# Editing a minibinder against a DUF6883 domain

The target is a bacterial DUF6883 domain-containing protein.

Target sequence: MTIPGAERAVIDVAKVRDYVLSPDHRVGSAKAKFFAQLGFEQQDWAIPRDEMKRFVMAEARLGEATRCGQKYVVAGPRHGPSGRSAPVIVVWIILNGEDVPRFVTAYPGAKL

Starting minibinder: SLEEELEILEQLVENGNPEEALTQLERVARMMDKFAGDLEQFVDMSDDWREVDEAYDEIQELQ

Predicted complex (target, then binder):
Amino acid sequence: MTIPGAERAVIDVAKVRDYVLSPDHRVGSAKAKFFAQLGFEQQDWAIPRDEMKRFVMAEARLGEATRCGQKYVVAGPRHGPSGRSAPVIVVWIILNGEDVPRFVTAYPGAKL
Amino acid sequence: SLEEELEILEQLVENGNPEEALTQLERVARMMDKFAGDLEQFVDMSDDWREVDEAYDEIQELQ
Repeated sequence: MTIPGAERAVIDVAKVRDYVLSPDHRVGSAKAKFFAQLGFEQQDWAIPRDEMKRFVMAEARLGEATRCGQKYVVAGPRHGPSGRSAPVIVVWIILNGEDVPRFVTAYPGAKL
Repeated sequence: SLEEELEILEQLVENGNPEEALTQLERVARMMDKFAGDLEQFVDMSDDWREVDEAYDEIQELQ
């Protein structure tokens, strides 16, 4: 299935630039190193942001229904600017009362 | 072990102790950092990263 409203997906820049891709973040830095090996660097945060906007339109699985909204999960191989590839899971949520997915997080992984 | 440290983290978050939970989360992250140069190992730890991200979000909501 595809995520409802995927064409209008929203990505908070701070979640991408300041957590997922931040090599200095005390919690996220190891994950940022993973993405850096694919070639996704913090200074070029717009590249993976734009890629995720395309990726959100891929086949998705229904995730957890939370107090705040319905989660959806898109998983697949990601080919980075470095020429390396790895499986990545991207989590989206449609908040209660809204009709578009919002970026939650991304992390390494092949299956849900 | 990492599994044990994640269990402690889960308890601290559930108990509503955001300052202690953040400290524990940073400890977990340092343990995971030693695998940062190994794409295959990172992928094998997928469930661990899911738990880290969920804990991080919950801690931010508590603060």

Every structure here is a computer model of target and binder together, and every binding outcome is a prediction, not a measurement.

1. The first mutant is D57→F + E61→M, and predicted binding improves over the starting design. Both positions are on the binder's third helix. D57 only grazes the target's V104, whereas F57 lies against V104 and K71. M61 gives up a salt bridge to the target's R67 and rests on C68. Burying more nonpolar surface plausibly repays the lost bridge, though neither edit can be credited alone. This mutant becomes the working design.

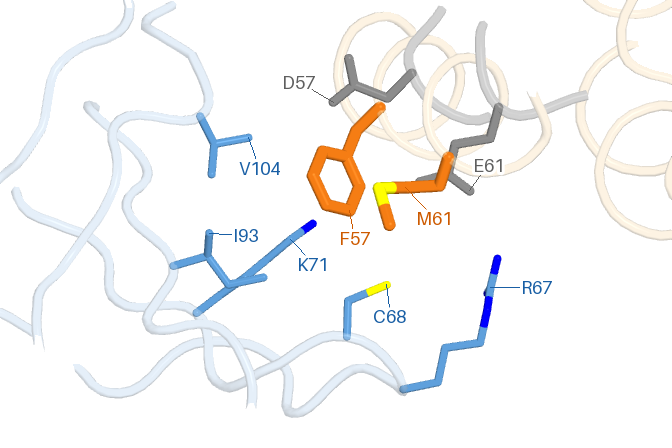
D57→F + E61→M near target R67, C68, K71 and V104, with old side chains in gray, new ones in orange and target residues in blue. Dashes in these pictures mark polar contacts in a single prediction; a bond that most other predictions lack is treated as absent in the text.

2. Assuming the binder acquires E26→D + L39→I, the complex is expected to be less stable. On the second helix, D26 still touches the target's R26 and forms a salt bridge with it. At the start of the third helix, I39 picks up the target's A86 but loses F34 and L38. Isoleucine branches closer to the backbone than leucine, which may suit this nonpolar patch less well. The working design stays as it is.

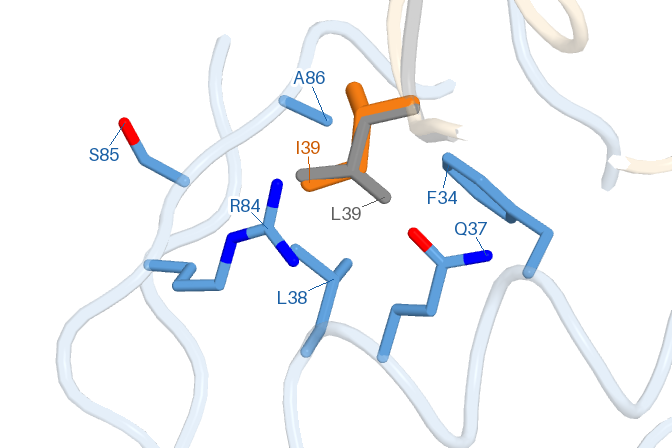
L39→I beside target F34, Q37, L38, R84 and A86.

3. The binder bearing E26→W + D53→Q is predicted to stick to the target far worse than the working design. It finds no reliable placement, so only the old contacts can guide us. E26 lies along the target's R26, while D53, on the third helix, hydrogen bonds to the target's Y19 and T105 and pairs with K31. A longer, neutral glutamine could disrupt that network, although the bulky tryptophan may share the blame. Both edits are dropped.

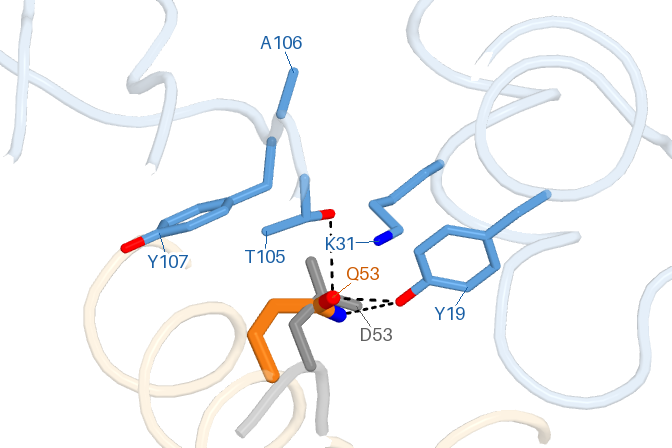
D53→Q with target Y19, K31, T105 and Y107.

4. Against the target, D47→K + L62→F makes for a much worse binder in the model. Position 47, on the third helix, has no lasting contact with the target before or after the edit. Near the binder's end, L62 brushes the target's R67, and F62 loses even that. The contacts don't explain so large a drop. Neither edit is kept.

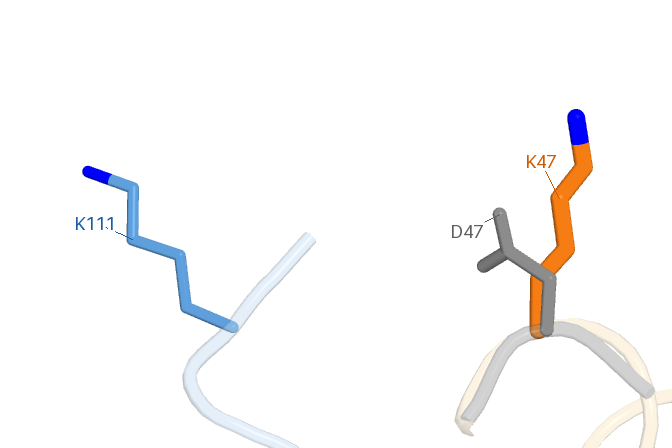
D47→K and target K111.

5. Here's the takeaway for L25→E + D33→R: predicted binding deteriorates. Both sit on the second helix. E25 still meets the target's V27, but offers a charged group to a nonpolar side chain. R33 stays against the target's A30 while forfeiting the salt bridge that D33 makes with the target's K33. Placing a positive charge near that lysine is a likely cost, and the mutant is set aside.

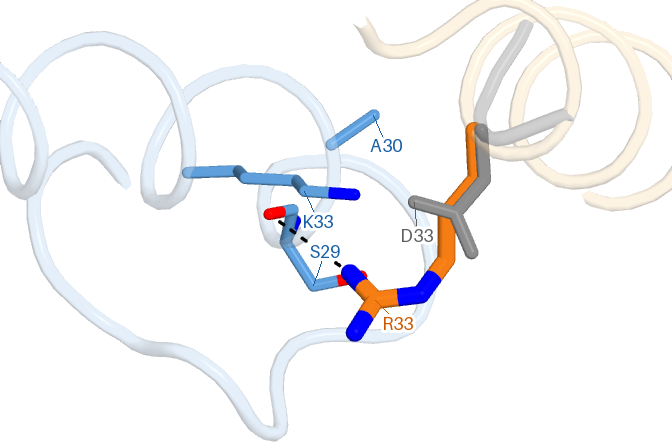
D33→R next to target S29, A30 and K33.

6. With E26→G + D53→N, computed binding is greatly weakened relative to the working design. G26 has no side chain to lay along the target's R26, and glycine tends to destabilize helices. N53 hydrogen bonds to the target's Y19, K31 and T105, but cannot form a salt bridge with K31. As in mutant 3, both acids disappear together, so charge may matter at either position or both. The edits are discarded.

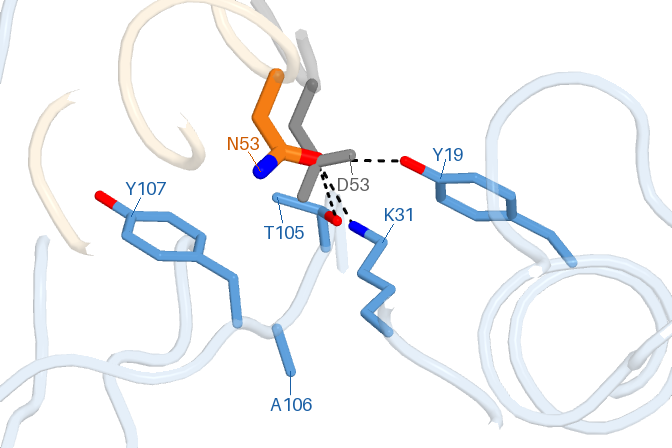
D53→N among target Y19, K31, T105 and Y107.

7. If the binder takes on R50→I, the modeled complex becomes far less stable, with no dependable binding arrangement. In the working design, R50 extends from the third helix to lie against the target's Y107. Arginine's long chain and flat, charged tip suit an aromatic ring, and a short, branched isoleucine probably cannot reproduce that fit. With only one edit, the loss traces to this position. R50 stays.

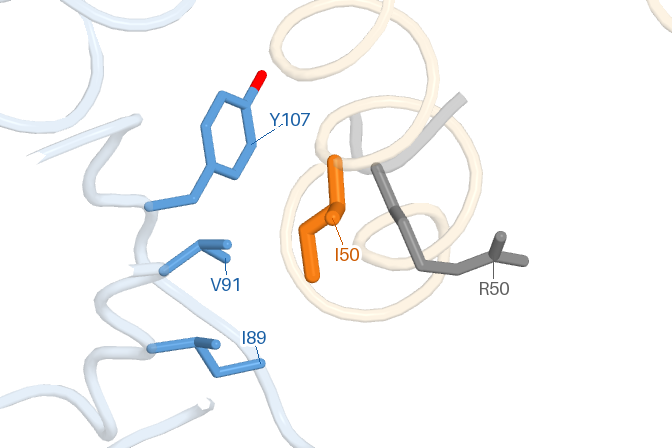
R50→I facing target I89, V91 and Y107.

8. A binder carrying L39→E + W49→V is expected to hold the target far less well than the working design. E39 gains a salt bridge to the target's R84 and keeps F34, but leaves Q37 and L38. Midway along the third helix, W49 spans the target's A30, K31, Y107 and P108, whereas V49 reaches only Y107. The new bridge seems poor payment for so much lost packing, and neither edit goes forward.

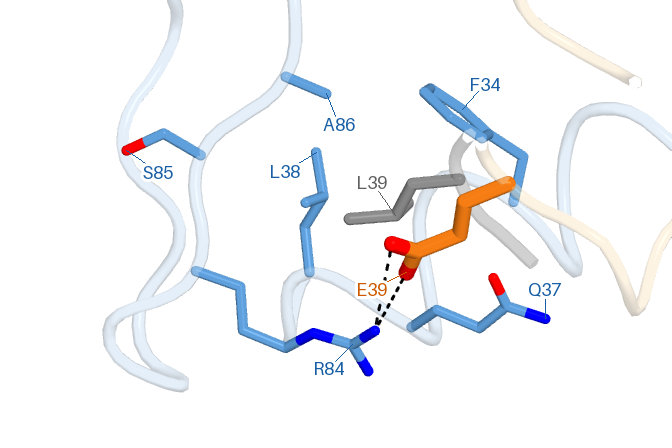
L39→E near target F34, Q37, L38 and R84.

9. E58→L + M61→F makes for a much poorer predicted binder. Toward the end of the third helix, E58 forms a salt bridge with the target's R67, while L58 finds no lasting partner. F61 rests on the target's C68, just as methionine does. The missing bridge or the stiffer ring could be responsible, and the contacts cannot separate them. The working design is unchanged.

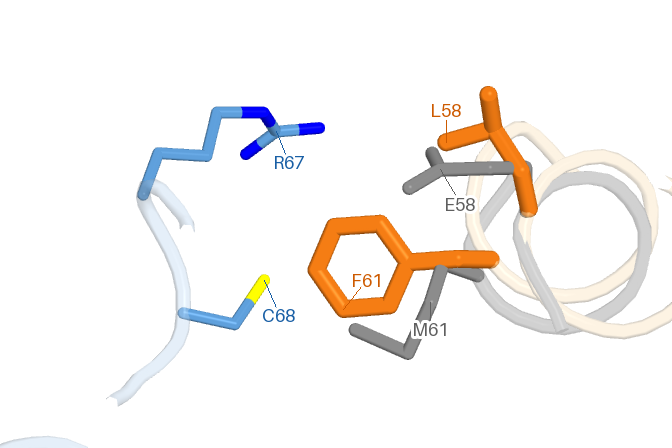
E58→L + M61→F beside target R67 and C68.

10. The takeaway for L25→F + S46→H is that predicted binding deteriorates sharply. The model cannot settle on how this mutant docks. Beforehand, L25 sits against the target's V27, and S46, on the third helix, hydrogen bonds to the backbone of the target's P108. Serine fits where the chains approach closely, so histidine may simply be too large, though F25 could also contribute. Both edits are left behind.

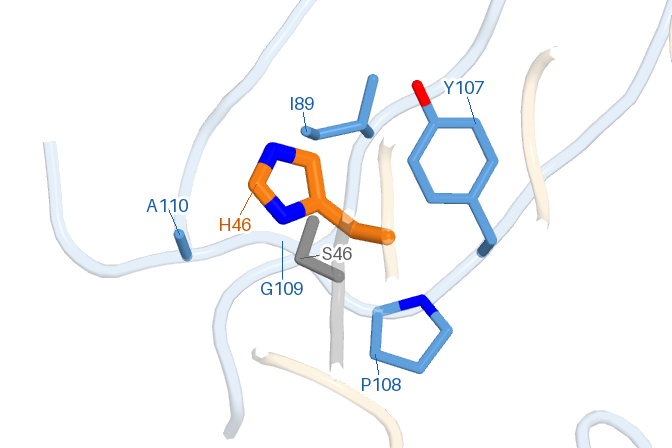
S46→H by target Y107, P108, G109 and A110.

11. For F42→Y + R50→V, the prediction is binding much weaker than the working design's. On the third helix, Y42 keeps phenylalanine's contacts with the target's K33, F34 and P108, and trades packing against A30 for a hydrogen bond to its backbone. V50 still touches the target's Y107. Mutant 7 makes the short, branched residue at 50 a suspect, but burying tyrosine's hydroxyl may cost something too. Neither is retained.

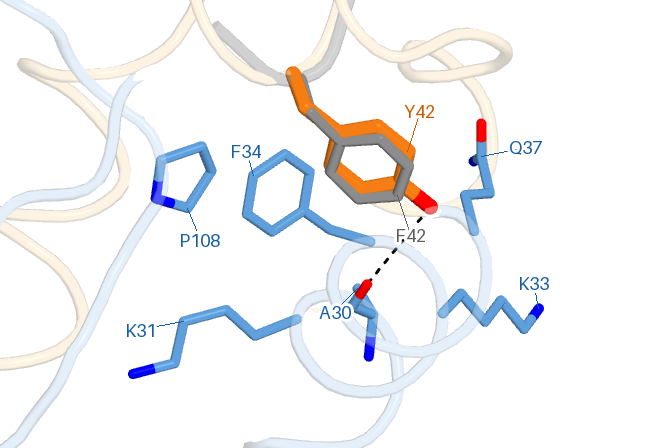
F42→Y among target A30, K33, F34 and P108.

12. Should the binder acquire D33→L + F42→I, the complex is predicted to be much less stable. L33 touches the target's A30 and K33 but cannot pair with the lysine's charge. I42 holds on to the target's F34 and P108 while losing A30 and K33. The mutant thus gives up both a salt bridge and the reach of an aromatic ring around the same target helix, and either could hurt. It is not kept.

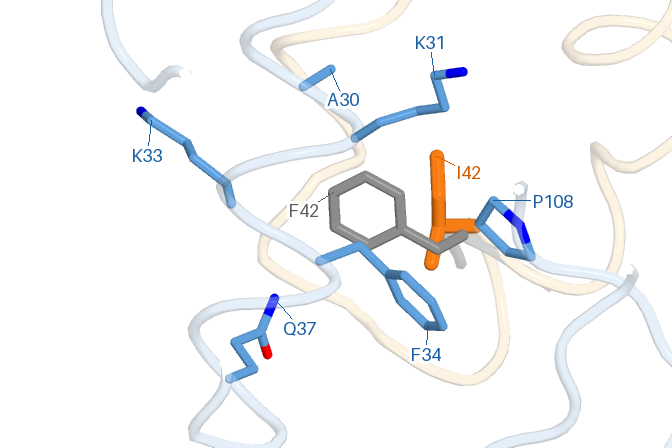
F42→I with target A30, K33, F34 and P108.

13. The binder bearing V43→Q + Q60→E is modeled to stick to the target better than the working design. Both edits lie on the third helix. Q43 touches the target's P87, as valine does. Q60 has no regular partner, while E60 comes just within reach of the target's K15. Elsewhere, binder F57 gains the target's T66. Attraction to K15 and glutamine's greater liking for helices might help, but these small contact changes leave the cause uncertain. This is the new working design.

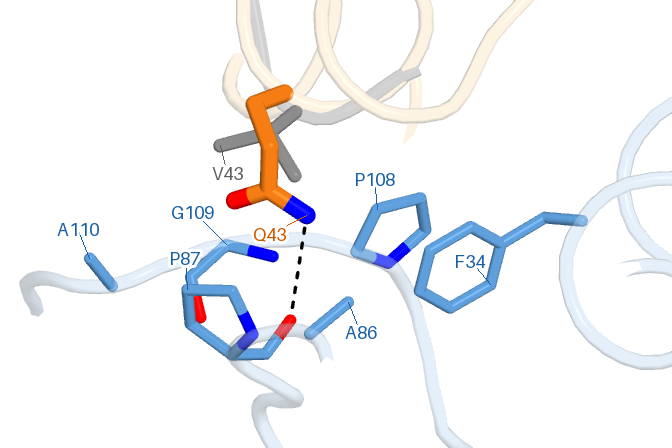
V43→Q near target A86, P87, P108 and G109.

14. Against this target, E26→Q + L39→S yields a far worse binder by prediction. Q26 remains alongside the target's R26 but loses the salt bridge. L39 covers the target's F34, Q37, L38 and A86, whereas little S39 only skims Q37. Uncovering that patch probably costs nonpolar burial, on top of the lost charge pair. The working design keeps E26 and L39.

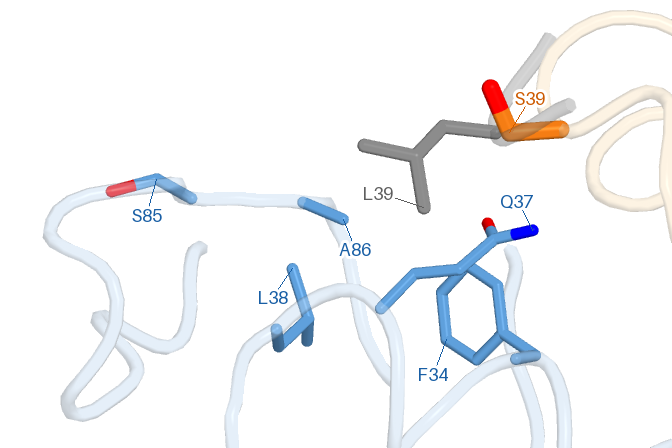
L39→S beside target F34, Q37, L38 and A86.

15. Here's the takeaway for W49→F: predicted binding improves. The smaller ring reaches the same target residues as tryptophan: A30, K31, Y107 and P108. Nearby, binder D33 gains a hydrogen bond to the target's S29, although D33 and F42 both slip off A30. Phenylalanine may fill this site more comfortably while still spanning it, which valine in mutant 8 does not. The gain belongs to this single edit, and F49 joins the working design.

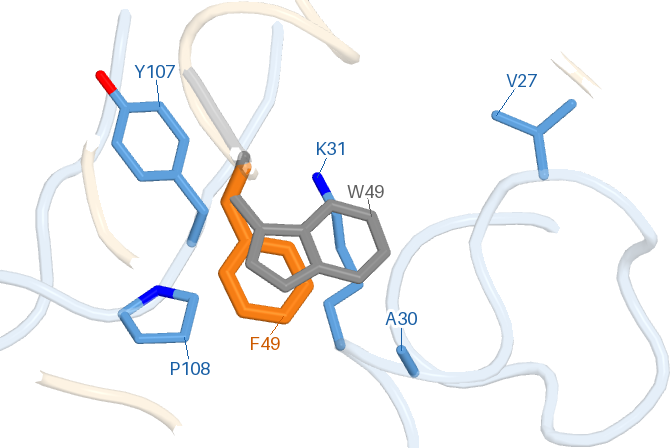
W49→F between target A30, K31, Y107 and P108.

16. With G37→Q + S46→M, modeled binding falls far below that of the working design. G37, in the loop before the binder's third helix, makes a backbone hydrogen bond to the target's Q37 that disappears with the edit. M46 touches the target's I89, Y107 and G109, but sacrifices serine's hydrogen bonds to the backbone of P108 and A110. Both sites may need small residues for a close approach. The edits are dropped.

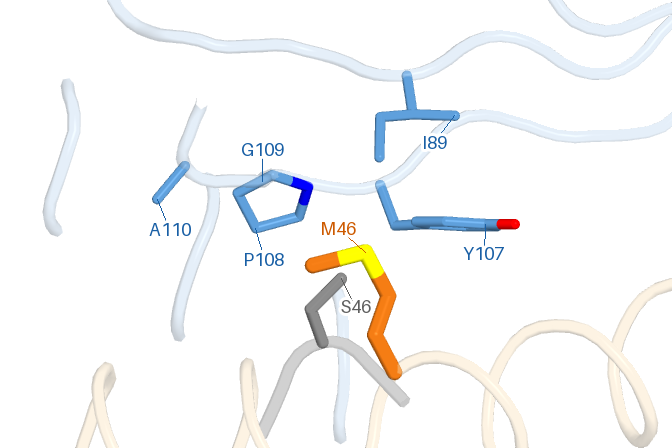
S46→M against target I89, Y107, P108, G109 and A110.

17. Given L25→F + M61→Y, the complex is expected to be far less stable. F25 still meets the target's V27, but binder A29 loses its contact there, suggesting that the ring crowds this spot. Y61 keeps the target's C68, leaves R67, touches L95 and hydrogen bonds to K15. These new contacts do not rescue the mutant, and which edit does the harm is unresolved. Neither is adopted.

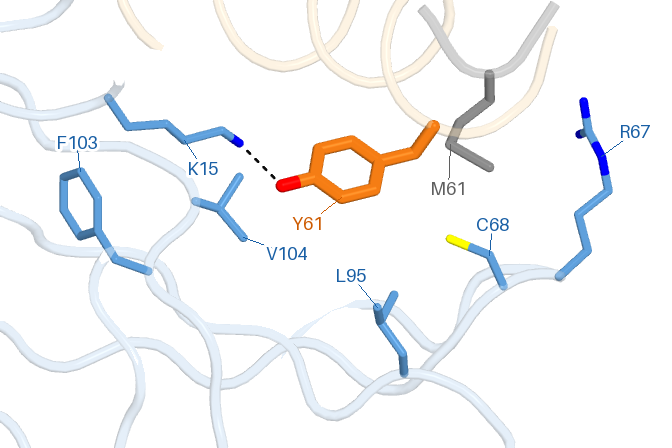
M61→Y near target K15, R67, C68 and L95.

The best design overall is mutant 15, which carries V43→Q + W49→F + D57→F + Q60→E + E61→M. It is predicted to bind far better than the starting design, with a confidently modeled interface.

Final sequence: SLEEELEILEQLVENGNPEEALTQLERVARMMDKFAGDLEQFQDMSDDFREVDEAYFEIEMLQ

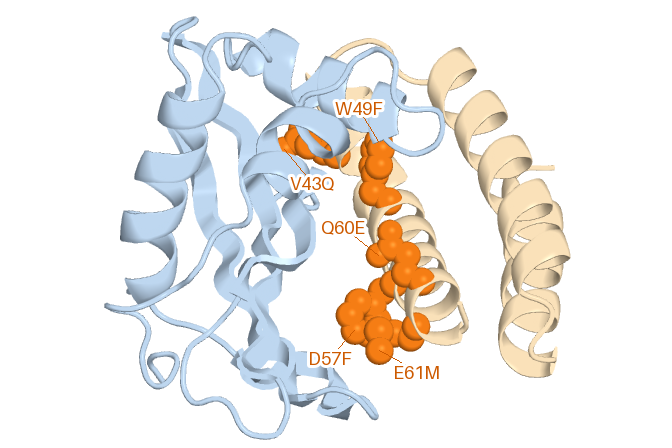
The final complex, with the target in pale blue, the binder in pale orange and side chains that differ from the start as orange spheres.

So what does this target want? The predictions favor an interface carried mainly by the binder's third helix, with nonpolar side chains of well-matched size. That means leucine at 39 against the target's F34 and L38, phenylalanine at 42 against F34 and P108, and phenylalanine at 49 between A30, K31, Y107 and P108. Farther along, binder Y56 covers the target's Y19, H25 and V27, F57 meets T66, K71 and I93, and M61 rests on R67 and C68. On the second helix, L25 and A29 flank the target's V27.

Around this packing, the models favor acids at binder positions 26, 33 and 53, paired with the target's R26, K33 and K31 respectively. They also favor arginine at 50 against the target's Y107, glycine in the loop at 37, and serine at 46 for hydrogen bonds to the target's backbone. Q43 and E60 help as a pair.

The predictions argue against short, branched residues at 42, 49 and 50, added bulk at 25, 37 and 46, aromatic rings at 61, replacing L39, and removing the paired acids. Only R50→I and W49→F are tested alone, so the other preferences are inferences from paired edits and modeled contacts.